Q: A leucine with hydrophobic neighbours and charged residues on either side marks this site on the target, a group 1 truncated hemoglobin from Alphaproteobacteria.

The target sequence is MSDTIWERYGGYGFVAKAVDDFYARVLLSRDLAPYFVNINMEKLVEHQIETIGAVMGGPYDLDIEVLRRSHARLKIKLAHFGEIAAILSLTLEDNGLTDADRDALMAVVASTRDAIVDPAELAP

The starting minibinder, 81 residues long, is MSEFERVLRASDPRLQELFEEFERLSEELERTGSREVFEKIEEVIRRFFEESRRVPETESNRKFRYIFQRLAFEVVGKYAQ

A model of the two together, with the target as the first chain:
């Protein structure tokens, strides 16, 4: 039997649905939506499925330097990272993750903060 | 005929109706800058995603969802700036 969150919840199909639900919520956040102007959403969704899949123990690697490079131009504010994380947490709950699995996944997400947030937001 | 027009014609009629409403409101928003029009756009966006979960998962419906997401982010993101 599988020990990974990925396998327990249905793998790619589960993650793809959760990622779609996530971006539908992000779109309606006036604070977050500006980050996504002029973005190829199909490619973004595929990358996010891989990233979330890696966090869930799926067949992908979580590469911190890839995260850093892909977010560098966005100048993401610390507060906006917090809002993104909150939306993700809510989305996972609504898609059926137990509290324990959600807490574990969100801890890994939190560990990516310094790679995603604008370096200027990080105190010297 | 553009790829977008081909996708639109092959997509579920309910999604097409919501997209047409989105286009109409987006043109009005561009003319007026109205907060009330923007709020109507937000509601049409919400309804689009609700309906998109109910339609068959065809390639055309999926592609239309991504096209719609991109256009919706442009409208919401630019208005919020």
């Amino acid at each position: 039997m599988s020990d990974t969150i990925w396998e327990r919840y249905g793998g790619y199909g589960f993650v793809a649905k959760a990622v779609d639900d996530f971006y539908a919520r992000v779109l309606l956040s006036r604070d977050l939506a500006p980050y996504f102007v002029n973005i190829n959403m199909e490619k973004l969704v595929e990358h996010q499925i891989e990233t979330i899949g890696a966090v869930m123990g799926g067949p992908y690697d979580l590469d911190i330097e890839v995260l850093r490079r892909s977010h560098a131009r966005l100048k993401i504010k610390l507060a906006h990272f917090g809002e993104i994380a909150a939306i993700l947490s809510l989305t996972l709950e609504d898609n059926g993750l137990t509290d324990a699995d959600r807490d574990a996944l969100m801890a890994v997400v939190a560990s990516t903060r310094d790679a995603i947030v604008d370096p200027a937001e990080l105190a010297p | 005929m553009s790829e977008f027009e081909r996708v639109l014609r092959a997509s579920d009629p309910r999604l097409q109706e919501l997209f047409e409403e989105f286009e109409r409101l987006s043109e009005e928003l561009e003319r007026t800058g109205s907060r009330e029009v923007f709020e109507k756009i937000e509601e049409v966006i919400r309804r689009f995603f609700e309906e998109s979960r109910r339609v068959p998962e065809t390639e055309s419906n999926r592609k239309f969802r991504y096209i719609f997401q991109r256009l919706a982010f442009e409208v919401v993101g630019k208005y919020a700036q």

How does the binder meet that leucine?

A: Its third and fourth helices lie across the leucine, target Leu27. Every structure and outcome here is a computed prediction rather than a measurement, and real binding may differ.

Q: Binder Glu42 touches target Leu28 and forms a salt bridge with Arg30, while binder Phe73 nestles among target Val26, Leu27, Ala33, Phe36 and Met41. Before I order Glu42→Asp with Phe73→Tyr, do they hurt binding?

A: Yes, predicted binding suffers badly, and no reliable pose emerges. Aspartate may fall short of the arginine, or the hydroxyl may sit poorly among hydrophobic groups.

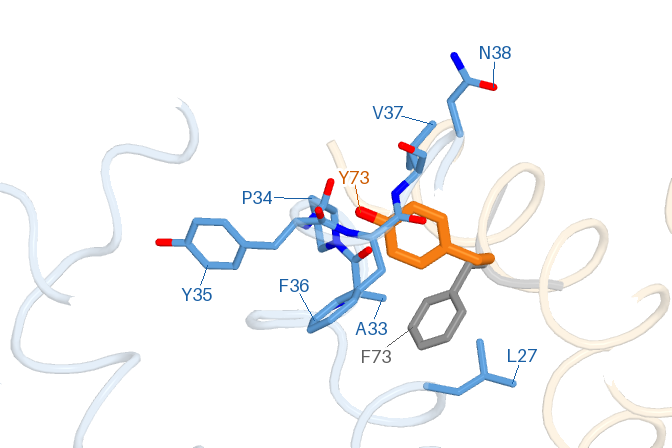
Phe73→Tyr overlaid on the earlier pose, with the old side chain gray, the new one orange, and target residues including Leu27, Ala33 and Phe36 blue. Here and below, any dashes link polar atoms that lie close in one sampled model; some don't hold up in repeat predictions, and the text doesn't count them.

Q: Binder Arg46 rests on target Leu28, and binder Gln81 on target Pro34. Do Arg46→Trp and Gln81→Tyr leave binding better or worse than in the incumbent, the best design so far?

A: Far worse in the prediction, which cannot place the binder with confidence. These peripheral spots may lack room for aromatic rings.

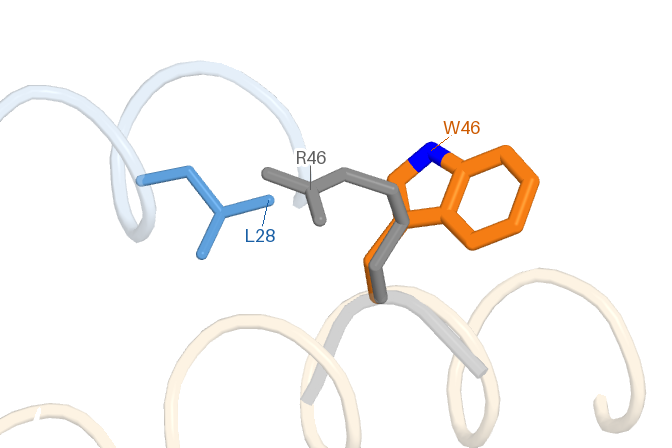
Arg46→Trp beside target Leu28.

Q: Binder Glu39 grazes target Arg30, Ile45 covers target Leu27 and Leu28, and Arg53 pairs with target Asp21. Say whether Glu39→Phe, Ile45→Ala and Arg53→Leu hurt or help.

A: They are predicted to hurt greatly, leaving the docking uncertain. Alanine would cover less of the two leucines, a plausible cause, though the substitutions are not separated.

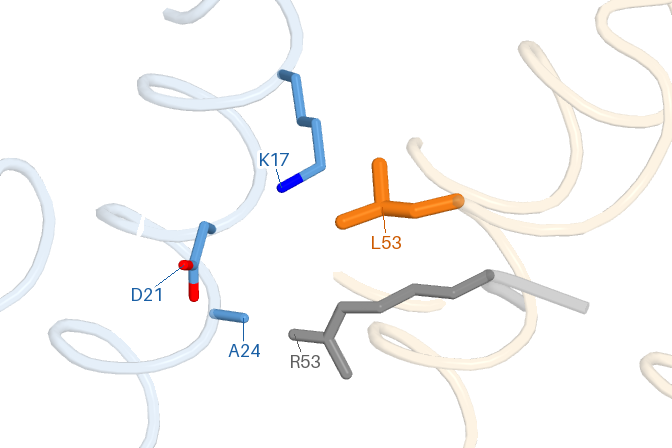
Arg53→Leu with target Lys17, Asp21 and Ala24.

Q: Binder Phe49 lies against target Ala24 and Leu27, Phe73 fills its hydrophobic patch, and Ala80 meets target Arg30 and Pro34. What happens with Phe49→Val, Phe73→Ala and Ala80→Met?

A: Modelled binding deteriorates sharply, with no settled pose. Losing the Phe73 ring may give up too much buried surface, though its effect is not isolated.

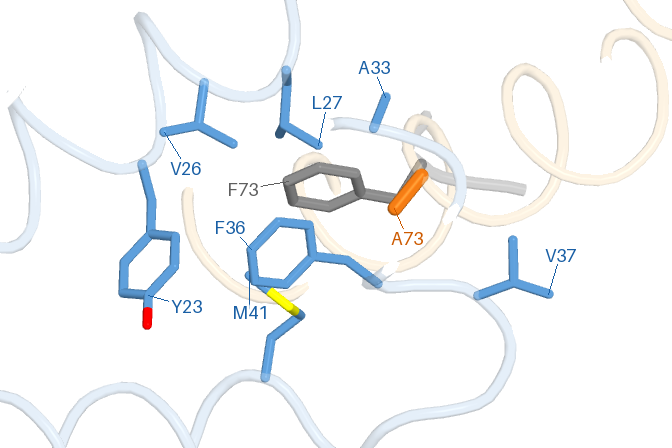
Phe73→Ala among target Val26, Leu27, Ala33, Phe36 and Met41.

Q: Binder Arg65 brushes target Asp20, and Tyr66 contacts target Met41, Glu42 and Val45, beside the Phe73 patch. Are Arg65→Ser, Tyr66→Met and Phe73→Val bad news?

A: Yes, very bad news for predicted binding. The mutant has no dependable placement, perhaps because valine cannot span the surface that phenylalanine covers.

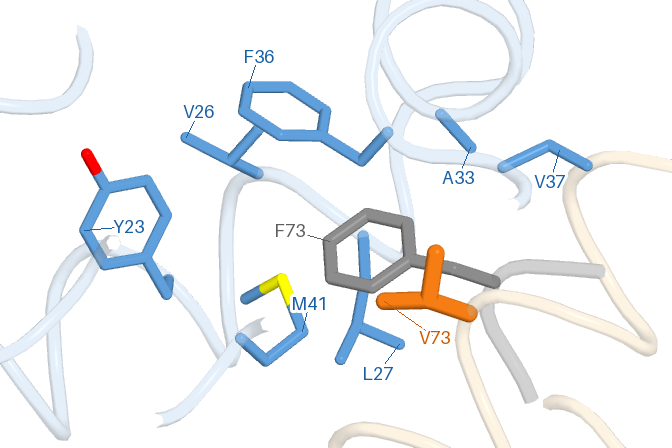
Phe73→Val facing target Val26, Leu27, Ala33, Phe36 and Met41.

Q: Binder Phe49 covers target Ala24 and Leu27, while Arg70 hardly reaches target Ile39 and Met41. Could Phe49→Val with Arg70→Gln give a tighter hold?

A: Yes, a much tighter predicted hold, and this mutant becomes the incumbent. Gln70 settles against target Ile39 and Met41 and hydrogen bonds to the Met41 backbone. Val49 keeps only target Ala24, and binder Val76 leaves target Leu27. A shorter, neutral amide may suit that stretch of backbone, but either substitution could drive the gain.

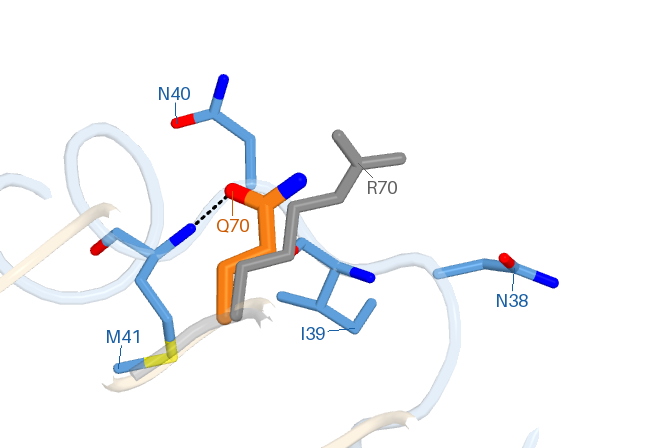
Arg70→Gln beside target Asn38, Ile39, Asn40 and Met41.

Q: With Gln70 making that bond, binder Tyr66 now touches target Glu42 and Val45. Before Tyr66→His and Gln70→Ile go on the order sheet, do they hurt?

A: Yes, computed binding suffers severely, and the pose becomes uncertain. Isoleucine's side chain cannot hydrogen bond and histidine offers less hydrophobic surface, so both may contribute.

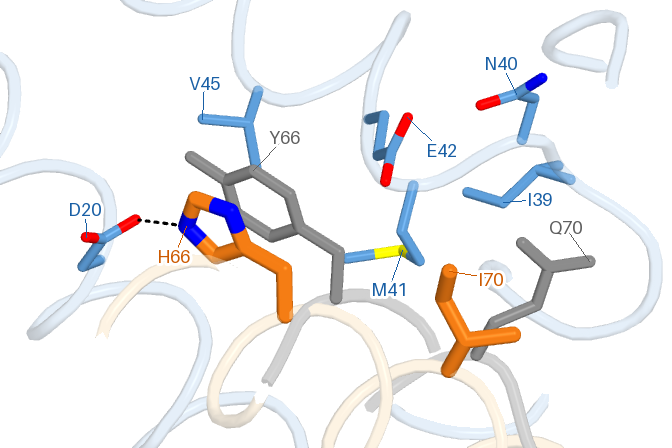
Tyr66→His and Gln70→Ile near target Ile39, Met41, Glu42 and Val45.

Q: Binder Gly77 skims target Ala33, Pro34 and Val37, and binder Lys78 leans on that valine. Tyr66 and Phe73 sit as before. Is binding better or worse with Tyr66→Phe, Phe73→Leu, Gly77→Trp and Lys78→Tyr?

A: Much worse, as modelled, without a trustworthy pose. Tryptophan may not fit where glycine lets the helix approach closely, and leucine may underfill the phenylalanine's place.

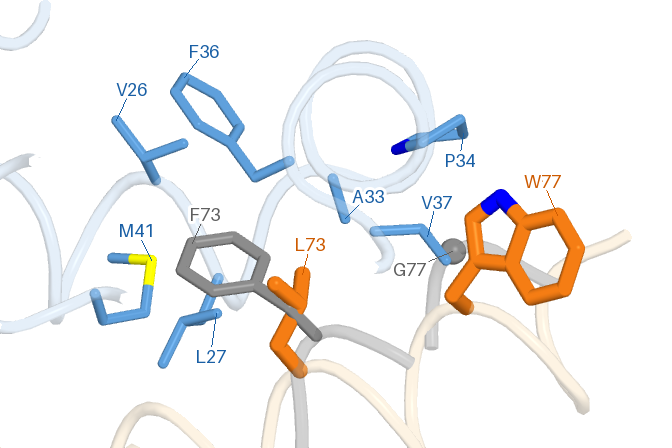
Phe73→Leu and Gly77→Trp with target Leu27, Ala33, Pro34, Phe36 and Val37.

Q: Binder Val49 touches target Ala24, and Ala80 touches target Arg30. Do Val49→Met and Ala80→Arg hurt or help?

A: Neither; predicted binding is about equal, so the incumbent stays. Met49 adds target Leu27, and binder Tyr66 regains target Met41. However, Arg80 finds no steady partner, binder Gln70 loses its bond and packing with target Met41, and binder Gln81 leaves target Pro34. Gains and losses may cancel.

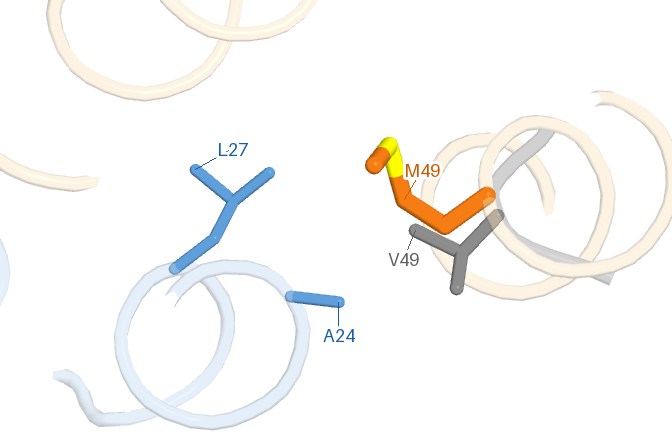
Val49→Met beside target Ala24 and Leu27.

Q: Binder Glu74 lightly touches target Val37 and Asn38, next to binder Phe73 in its patch. What happens with Phe73→Trp and Glu74→Met?

A: Binding is expected to deteriorate steeply, and no clear arrangement emerges. The patch may be too tight for tryptophan, although Met74 could share the blame.

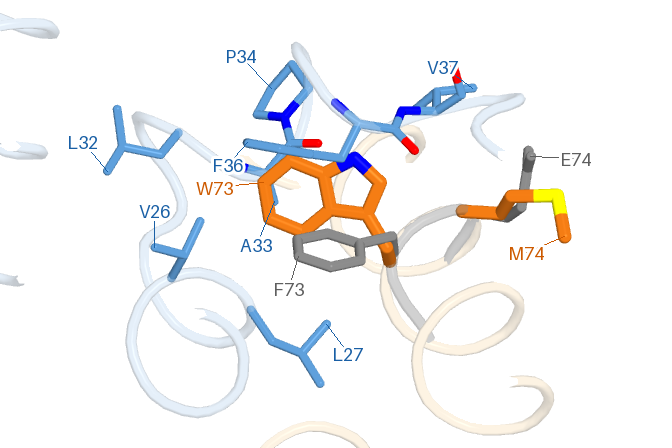
Phe73→Trp and Glu74→Met overlaid on the earlier pose, near target Leu27, Ala33, Phe36 and Val37.

Q: Binder Phe38, Ala72 and Gln81 contact target Arg30, Leu27 and Pro34, respectively. Are Phe38→Asp, Ala72→Met and Gln81→Asp bad news?

A: Yes, predicted binding is far weaker. Asp38 gains a salt bridge to target Arg30 and Met72 still meets target Leu27, while Asp81 has no stable contact and binder Lys78 leaves target Val37. These contacts do not readily explain so large a drop.

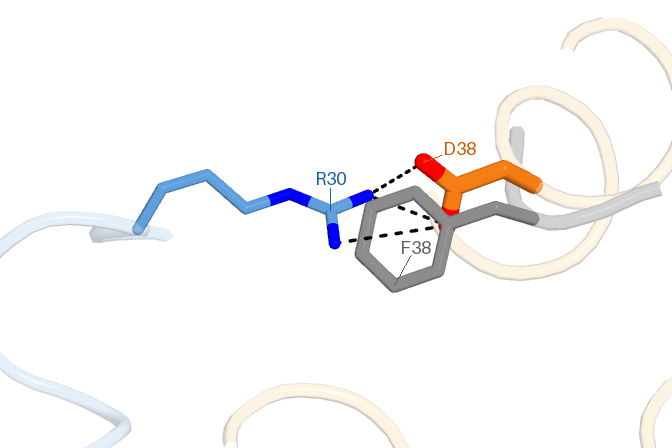
Phe38→Asp beside target Arg30.

Q: Binder Ile45 covers target Leu27 and Leu28. Binder Gln70 lies against target Ile39 and Met41, bonding to the latter's backbone, and binder Lys78 rests on target Val37. Could Ile45→Gln, Gln70→Ser and Lys78→Gly tighten the hold?

A: No, the predicted hold is far looser, and the binder's placement is in doubt. Glutamine may be too polar for the leucines, serine may be too short to reach the backbone, and glycine could both uncover the valine and weaken the helix.

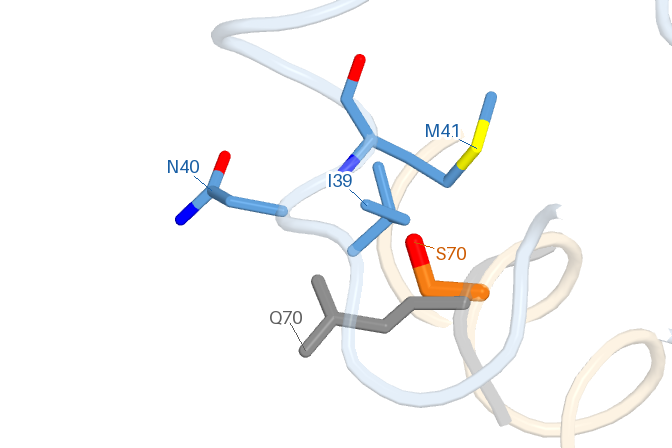
Gln70→Ser overlaid on the earlier pose, beside target Ile39, Asn40 and Met41.

Q: On the binder, Ser52 has no steady partner; Tyr66 touches target Glu42 and Val45; Gln69 grazes target Asp20, Ala24, Leu27 and Met41; and Ala80 meets target Arg30. Before I order Ser52→Trp, Tyr66→Leu, Gln69→Leu and Ala80→Leu, do they hurt binding?

A: No, they actually help in the prediction, and all four carry forward. Trp52 lies on target Asp20 and Ala24 and hydrogen bonds to Asp21. Leu66 keeps target Val45, Leu69 engages target Tyr23 and Met41, and Leu80 spans target Arg30 and Pro34. Binder Arg62 also gains a salt bridge to target Asp20, though binder Phe38 leaves target Arg30. Fuller hydrophobic coverage probably helps, with no single substitution isolated.

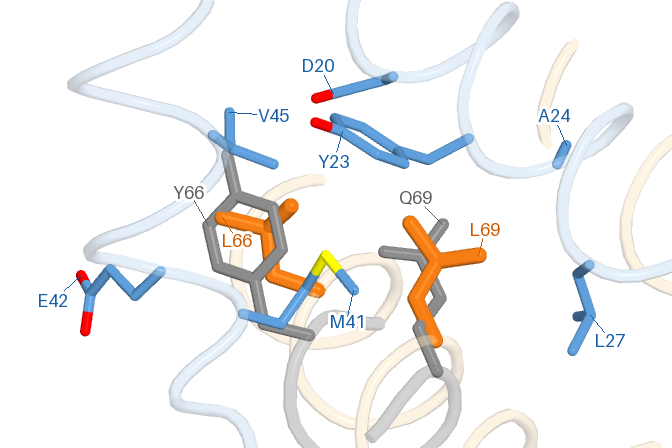
Gln69→Leu and Tyr66→Leu with target Tyr23, Leu27, Met41, Glu42 and Val45.

Q: Binder Ile45 still covers target Leu27 and Leu28. Binder Glu57, in a loop, just reaches target Lys17, and binder Arg65 now forms a salt bridge with target Asp20. Do Ile45→Leu, Glu57→Arg and Arg65→Leu leave binding better or worse?

A: Better, as computed, and this mutant is the new incumbent. Arg57 forms a salt bridge with target Asp21, though it also lies against the like-charged target Lys17. Leu65 rests on target Asp20, which keeps binder Arg62 as its charged partner. Leu45 touches only target Leu27, while binder Val49 picks up target Leu28 and binder Leu69 adds target Leu27. Pairing both aspartates while keeping the leucines covered may explain the gain, but the credit cannot be divided.

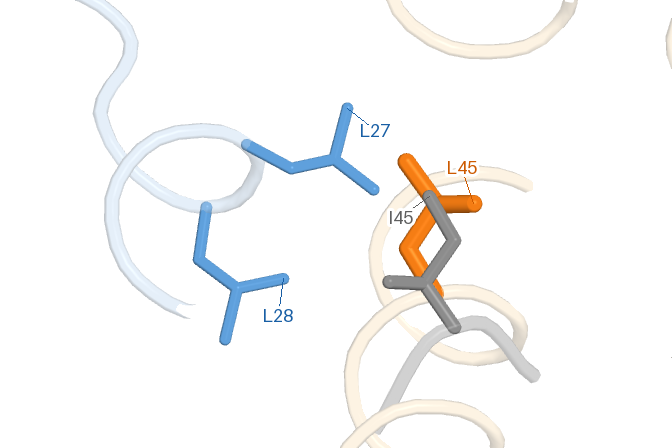
Ile45→Leu beside target Leu27 and Leu28.

Q: Binder Ser2 near the chain's start, Val7 in the first helix and Lys40 in the third make no lasting contact with the target. Say whether Ser2→Thr, Val7→Ile and Lys40→Arg hurt or help.

A: Neither; modelled binding is about the same, and the incumbent stays. The new side chains find no regular target partner either, so these conservative substitutions probably leave the interface undisturbed.

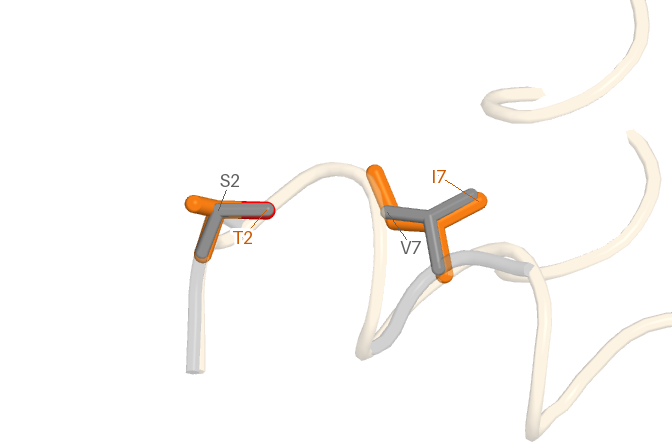
Ser2→Thr and Val7→Ile, with no target residue near enough to draw.

Q: Binder Arg62 pairs with target Asp20, Gln70 bonds to the backbone of target Met41, Lys78 leans on target Val37, and Leu80 spans target Arg30 and Pro34. What happens with Arg62→His, Gln70→Tyr, Lys78→Tyr and Leu80→Gln?

A: Predicted binding deteriorates greatly. His62 makes a hydrogen bond to target Asp20 in place of the salt bridge, and binder Arg57 switches from target Asp21 to Asp20. Tyr70 bonds to target Asn38 instead of Met41, Tyr78 only skims target Val37, and Gln80 loses target Pro34. Giving up the backbone bond, a charge pair and some hydrophobic packing probably adds up.

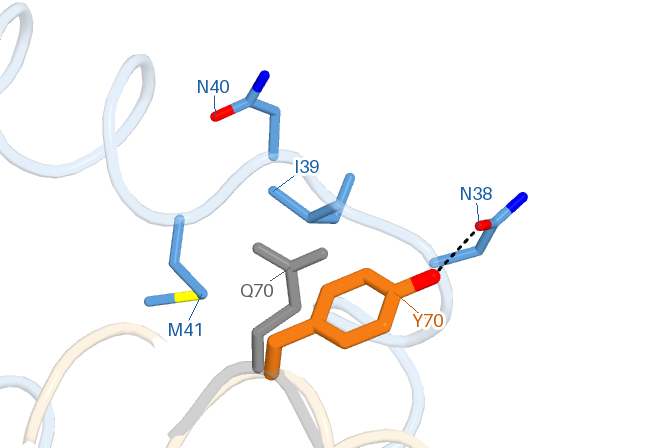
Gln70→Tyr beside target Asn38, Ile39, Asn40 and Met41.

Q: Binder Ser26, in the second helix, has no consistent target contact. Binder Arg35 and Arg53 sit near like charges, target Arg30 and Arg25 respectively. Are Ser26→Ala, Arg35→Glu and Arg53→Leu bad news?

A: No, neither good nor bad for expected binding, so none is kept. Glu35 forms a salt bridge with target Arg30, Leu53 lies against target Asp21 and Arg25, and Ala26 remains without a partner. Binder Phe38 also returns to target Arg30, and binder Gln70 adds a bond to the backbone of target Ile39. These contacts look favorable and do not explain the level result, though charges at a solvent-exposed rim often count for little.

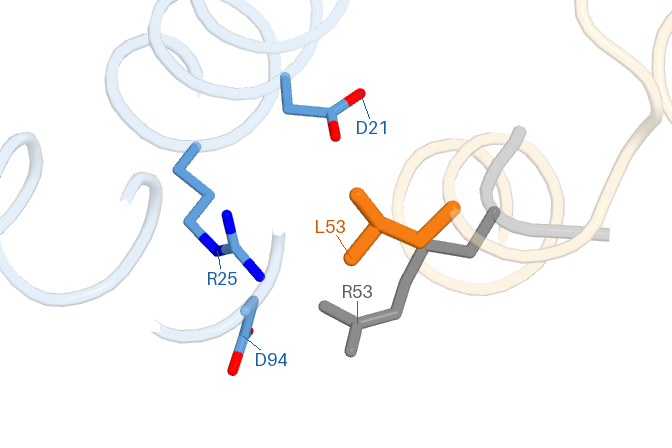
Arg53→Leu with target Asp21, Arg25 and Asp94.

Q: Which design is best overall?

A: The last incumbent, which carries Ile45→Leu, Phe49→Val, Ser52→Trp, Glu57→Arg, Arg65→Leu, Tyr66→Leu, Gln69→Leu, Arg70→Gln and Ala80→Leu. It is predicted to bind far better than the starting design, and its interface is modelled with confidence.

Its sequence is MSEFERVLRASDPRLQELFEEFERLSEELERTGSREVFEKIEEVLRRFVEEWRRVPRTESNRKFLLIFLQLAFEVVGKYLQ

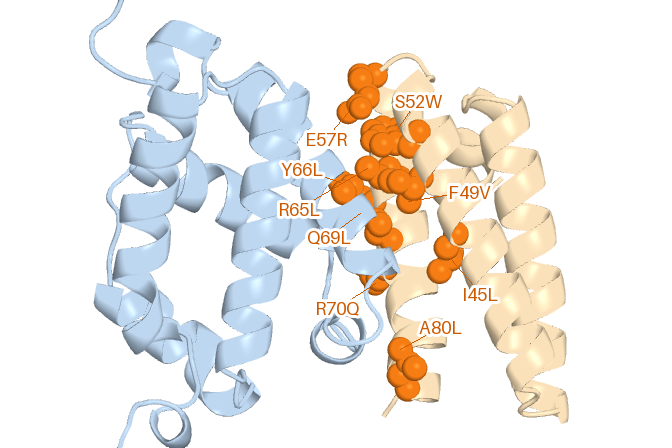
The final complex, with the target pale blue, the binder pale orange, and side chains that differ from the start as orange spheres.

Q: What does this target want from a binder?

A: The predictions favor a hydrophobic centre, with binder Phe73 among target Val26, Leu27, Ala33, Phe36 and Met41. Around it, they favor aliphatic side chains: binder Leu45, Val49 and Leu69 over the helix bearing target Leu27, binder Leu66 on target Val45, and binder Leu80 on target Arg30 and Pro34.

At the edges they favor matched polar groups. Binder Gln70 bonds to the backbone of target Met41, binder Trp52 and Arg57 engage target Asp21, binder Arg62 pairs with target Asp20, and binder Glu42 with target Arg30.

They argue against replacing binder Phe73, since every mutant that does so fares far worse, whether the replacement is smaller or larger. Alanine or glutamine at binder position 45, isoleucine, serine or tyrosine at 70, and tryptophan at 46 or 77 also appear only in much poorer mutants. Because every mutant combines substitutions, each of these preferences remains an inference.